An arginine near the start of a helix, set between a proline and a valine, is the most distinctive residue of this site: it offers both a charged tip and a long stem to pack against. It belongs to our target, a Nocardia protein containing an HTH-type transcriptional regulator MT1864/Rv1816-like C-terminal domain.

Target sequence: MRGFADLGARFAVHDNEIPRVRIDRMAGEYIDFAAQRPEMFTPMFRHDLLQGSGENLRRKTIPIYRSWADLVAGCVPDRAEERAFGLWTNLHGIATLVANGSVELIAPGIDPNRLALRTVAQHLAD

Starting minibinder, 66 residues: EIMKLTIEHNGKTYEREIDPKDKDHAITVIGVNEMYAQALEAGKLTFEEVEKKLEEAFDYYEEAFA

Here is the predicted structure of the unmutated complex.
């Protein structure tokens, strides 16, 4: 799927940063991708993780999540798997609302990119 | 009302002034500064590498929170 390749390319730009900065940059890229390419973003995750469909989608989604989880462990090893999953689910929720145009309707005045960065800081704290 | 973020290592000092009024920005850059300090203490980066990378990171956060 071209959506996974595009997202992966956006993430790879930041490979030379320490994990803490890479997570922030990748969070921003994730939100931006959902905003800019909702037609690519929306089907990527409905068909792979929640429905268990598409072997090619599963093969591409799991490596992206694992790279994300590894960065979280590089920042805070304590409960890193729980932190990574919690962080991803929160970022995914923000991205989904961005992609379907719901942010202004549900939470007028919220900047999703600033919220994403706050969410990273919160999940890596303690 | 200016906050200083510092890293000291082997007689060298890096400092960056930030405005603490933007609490989301401040929390983020304080955490980033701490992670670079940890990488320096662990010997994963040299002080000069931290200096350069931290300046680049802070410039990014200035734009991200603008």
């Amino acid at each position: 799927m071209r959506g996974f390749a595009d997202l992966g390319a956006r993430f790879a730009v930041h490979d030379n940063e320490i994990p803490r900065v890479r997570i922030d940059r990748m969070a921003g890229e994730y939100i931006d991708f959902a905003a800019q390419r909702p037609e690519m973003f929306t089907p990527m995750f409905r068909h792979d993780l929640l429905q268990g469909s598409g072997e090619n989608l599963r093969r591409k989604t799991i490596p992206i999540y694992r790279s994300w989880a590894d960065l979280v462990a590089g920042c805070v090893p304590d409960r890193a798997e729980e932190r990574a999953f919690g962080l991803w689910t929160n970022l995914h929720g923000i991205a989904t609302l961005v992609a379907n145009g719901s942010v202004e309707l549900i939470a007028p005045g919220i900047d999703p990119n600033r919220l994403a960065l706050r969410t990273v800081a919160q999940h890596l704290a303690d | 009302e200016i906050m200083k973020l510092t890293i000291e290592h082997n007689g060298k000092t890096y400092e960056r002034e930030i405005d603490p009024k933007d609490k989301d920005h401040a929390i983020t850059v304080i955490g980033v500064n701490e992670m670079y300090a940890q990488a320096l203490e662990a010997g994963k980066l040299t002080f000069e590498e931290v200096e350069k990378k931290l300046e680049e990171a802070f410039d990014y956060y200035e734009e991200a929170f603008a």

All structures and binding effects here are computed, not measured. Each variant is made from, and compared with, the best design so far, which we call the template.

We begin with E1->G, M35->Q, A42->S and E56->S. The starting design has no reliable pose from which to read contacts. The variant is predicted to outperform it by far. Q35, in the binder's first helix, lies against target I18 and R20 and hydrogen bonds to the R20 backbone. The other new residues make no steady contact, which points to Q35 without isolating its effect. This becomes the template.

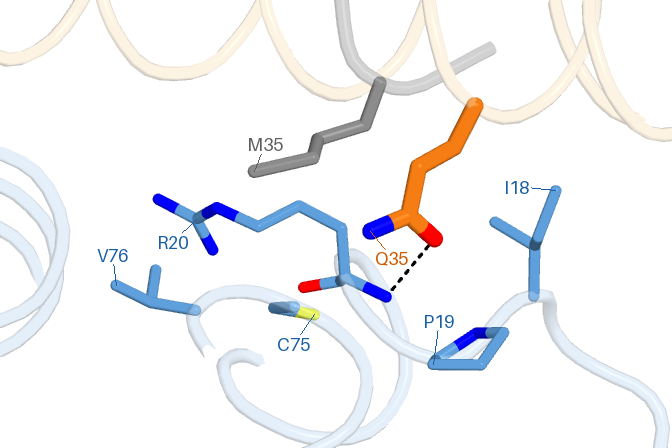
M35->Q near target I18, P19 and R20, with the old side chain gray, the new one orange and target residues blue. Here and below, any dashes link polar atoms that lie close in one sampled model; only those that persist from model to model count as bonds in the text.

Q35->F replaces that glutamine beside target I18 and R20. With this edit, the binder is expected to grip far worse. No dependable pose emerges, plausibly because phenylalanine cannot supply the amide's hydrogen bond.

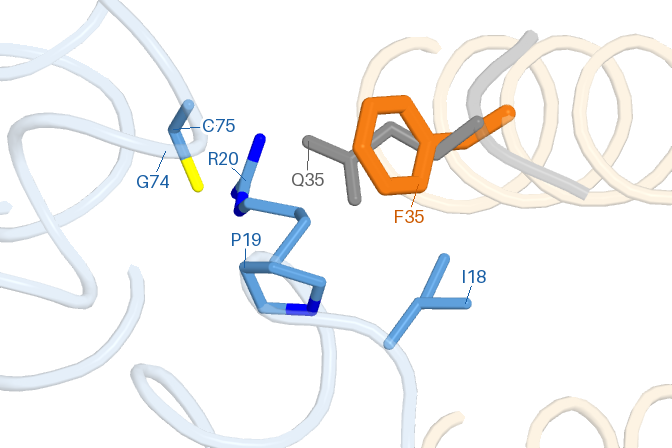
Q35->F beside target I18, P19 and R20.

Now combine Q35->E, Y36->K, K53->M and F65->E. Besides the Q35 contacts, binder Y36 hydrogen bonds to target E17 and rests on I18, binder K53 bonds to the target's N16 backbone, and binder F65 meets target L117 while its backbone bonds to R114. The edits make predicted binding much weaker. The binder has no settled placement, and we cannot divide the blame among them.

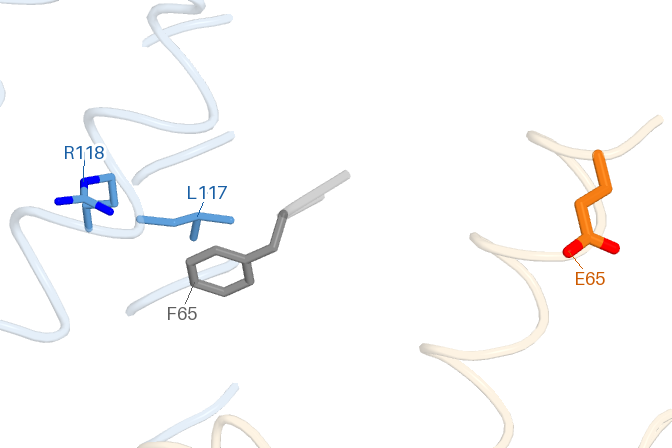
F65->E near target L117 and R118, overlaid on the template's pose.

Y60->D changes a second-helix tyrosine that leans on target R25. The computed verdict is strongly unfavorable, with no trustworthy pose. An acid might seem a natural partner for arginine, but the ring's broad packing surface probably matters more.

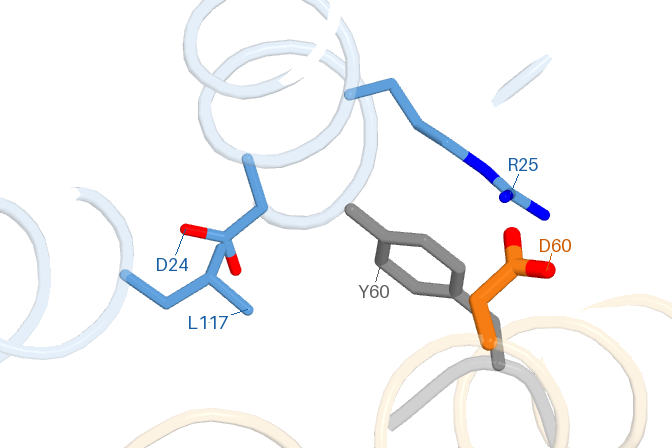
Y60->D near target D24 and R25, overlaid on the template's pose.

Take D24->W, Q35->Y, K53->H and F65->Y together. Binder D24 forms a salt bridge with target R118 and a hydrogen bond with Q122; the others touch target I18, R20, N16, R114 and L117 as before. In the model, this variant falls far short of the template and finds no clear docking position. Lost polar contacts and added bulk could both contribute.

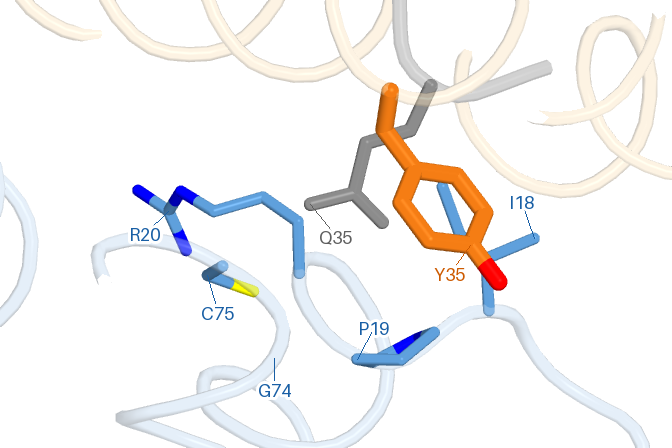
Q35->Y beside target I18, P19 and R20.

Y36->Q alters the tyrosine that bonds to target E17 and covers I18. The predicted grip is much worse, and the pose becomes uncertain. Glutamine can hydrogen bond too, but presumably lacks the ring's reach and flat face.

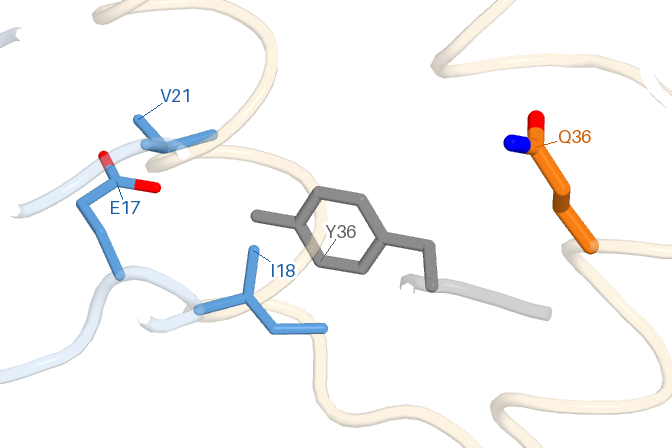
Y36->Q near target E17, I18 and V21, overlaid on the template's pose.

Y61->H replaces a tyrosine that both packs against and hydrogen bonds to the target's D24. The edit makes modelled binding far weaker. Histidine keeps the bond but loses the packing, while binder Y36 gains contact with target V21. The hydrogen bond alone seems insufficient.

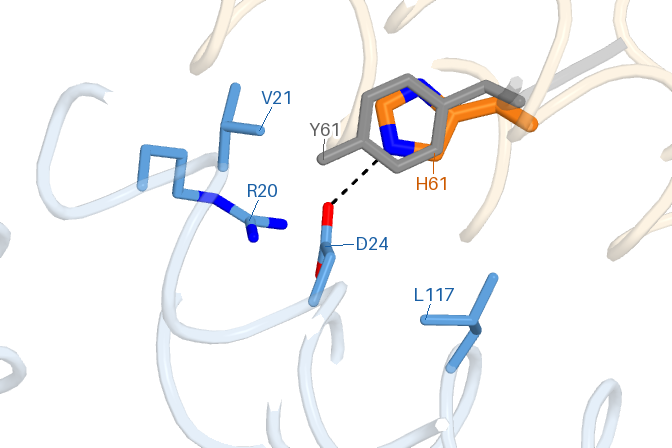
Y61->H among target R20, V21, D24 and L117.

T28->I exchanges a threonine that hydrogen bonds to target R20. The prediction is heavily unfavorable, leaving no reliable pose. Both side chains branch near the backbone, so the missing hydroxyl or the extra bulk is the likely cause.

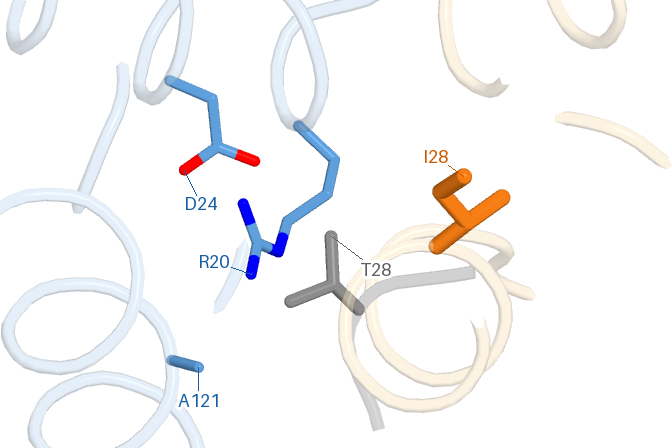
T28->I near target R20, D24 and A121, overlaid on the template's pose.

Y61->L returns to the tyrosine on target D24. This variant is predicted to trail the template by a wide margin, and its placement is unresolved. Read alongside histidine, leucine suggests that the position needs a large ring and a polar tip together.

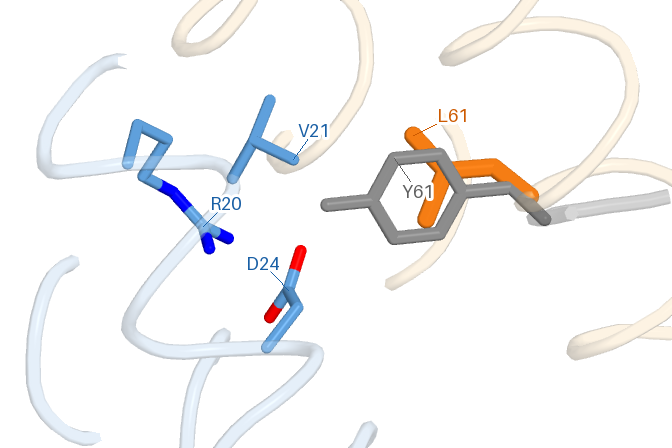
Y61->L beside target R20, V21 and D24.

Y60->F removes the hydroxyl from the ring against target R25. With it, the binder is expected to grip better. F60 still rests on that arginine, supporting the idea that the ring is what counts, though the contacts do not explain the gain. This is the new template.

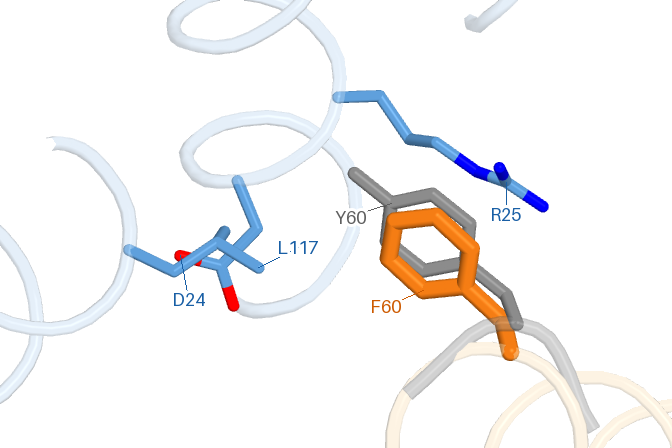
Y60->F beside target D24, R25 and L117.

Next come K21->D, E34->A, Q35->F and Y36->F. Binder K21 and E34 have no steady target contact, whereas Q35 and Y36 engage target E17, I18 and R20. The set makes computed binding much weaker, with no convincing pose. Q35->F was damaging alone and may suffice to explain this, so we learn little about the others.

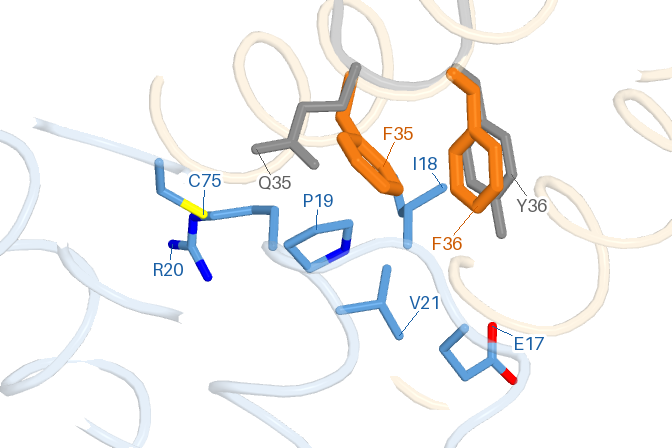
Q35->F and Y36->F near target E17, I18 and R20, overlaid on the template's pose.

I27->R changes a first-helix isoleucine that touches target A125. The predicted verdict is favorable. Arginine keeps that contact, although binder Y36 loses its bond to target E17. Perhaps a chain that packs with its stem and offers water a charged tip suits this spot near the target's C-terminus. R27 joins the template.

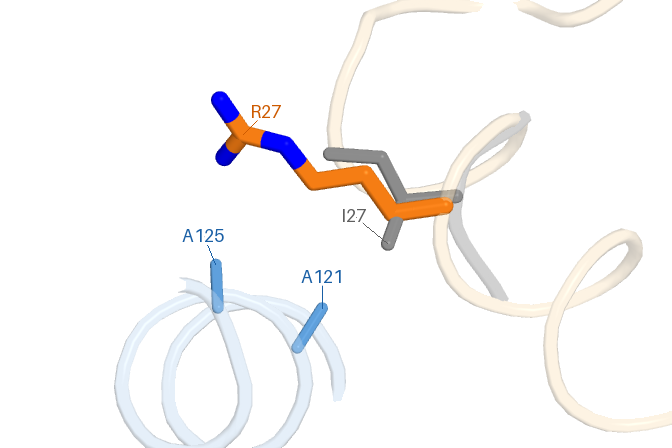
I27->R beside target A121 and A125.

K53->W replaces a lysine that now only grazes target N16. The variant greatly underperforms the template in predicted binding. Tryptophan settles against target E17, while binder Q35 loses contact with target P19. The bulky ring may disturb the fit along this target loop.

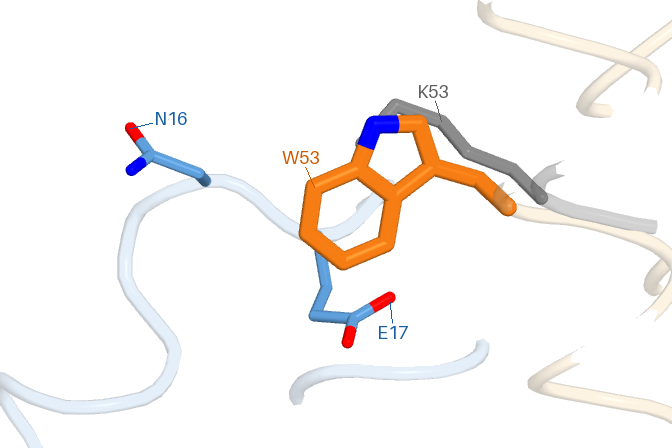
K53->W beside target N16 and E17.

G31->A adds a methyl group where the first helix just brushes target R20. The modelled grip is better. Alanine also hardly reaches R20, but binder Q35 gains packing against target I18, and binder Y36 recovers its bond to target E17. Alanine favors helices more than glycine does, so it may help by steadying its neighbors. We carry it forward.

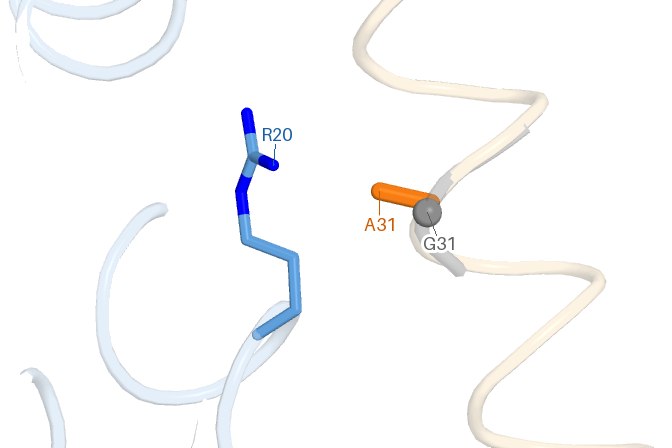
G31->A next to target R20.

R27->I puts isoleucine back in place of the arginine on target A125. It makes predicted binding far weaker. That contact survives, and binder L45 and K53 now meet target N16, but the Y36 bond to target E17 and the F60 packing against target R25 disappear. Arginine is again preferred, for reasons its own contact does not reveal.

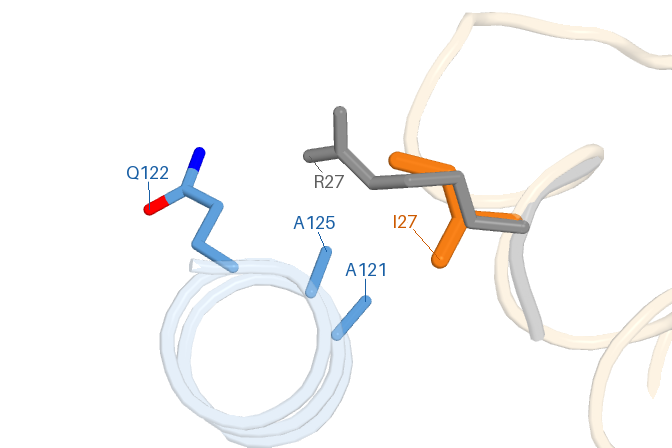
R27->I beside target A121, Q122 and A125.

V32->E swaps out a valine nestled against target R20 and V21. The computed verdict is sharply unfavorable. Of those two, glutamate keeps only V21. Binder A31 and F60 gain packing against target R20 and D24 respectively, but binder Y36 loses its bond to target E17. Burying a charge here probably costs more than the nearby arginine repays.

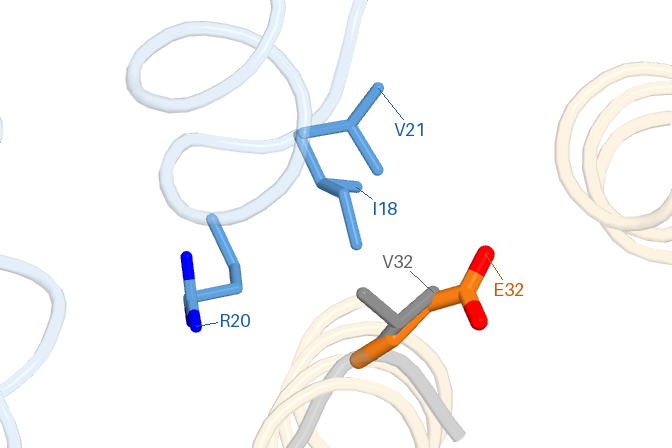
V32->E among target I18, R20 and V21.

The best design overall is the template carrying E1->G, I27->R, G31->A, M35->Q, A42->S, E56->S and Y60->F. It is predicted to bind far better than the start, through a confidently modelled interface.

Final sequence: GIMKLTIEHNGKTYEREIDPKDKDHARTVIAVNEQYAQALESGKLTFEEVEKKLESAFDFYEEAFA

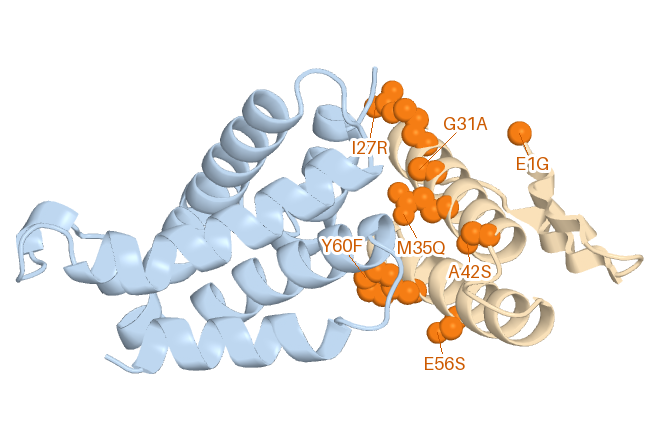
The final complex, with the target pale blue, the binder pale orange and side chains that differ from the start as orange spheres.

What does this target want? Around its R20, the predictions favor a closely fitted first helix in the binder: threonine at 28 to hydrogen bond to the arginine, alanine at 31, compact nonpolar valine at 32, and glutamine at 35 to reach the target's backbone. On either side they favor tyrosine at 36, against target E17 and I18, and arginine over isoleucine at 27, against target A125.

From the second helix they favor aromatic rings: phenylalanine at 60 on target R25, and tyrosine at 61 to both pack against and bond to target D24. The final model also places binder D22 and D24 at target R118 and Q122, binder F65 on target L117, and the backbone of binder A66 at target R114, though no variant tests these individually.

The predictions argue against acids at binder positions 32 and 60, bulky rings at 35 and 53, isoleucine at 28, and smaller stand-ins for the tyrosines at 36 and 61. Although the site is rich in arginine, they favor keeping good packing over trading it for an opposite charge.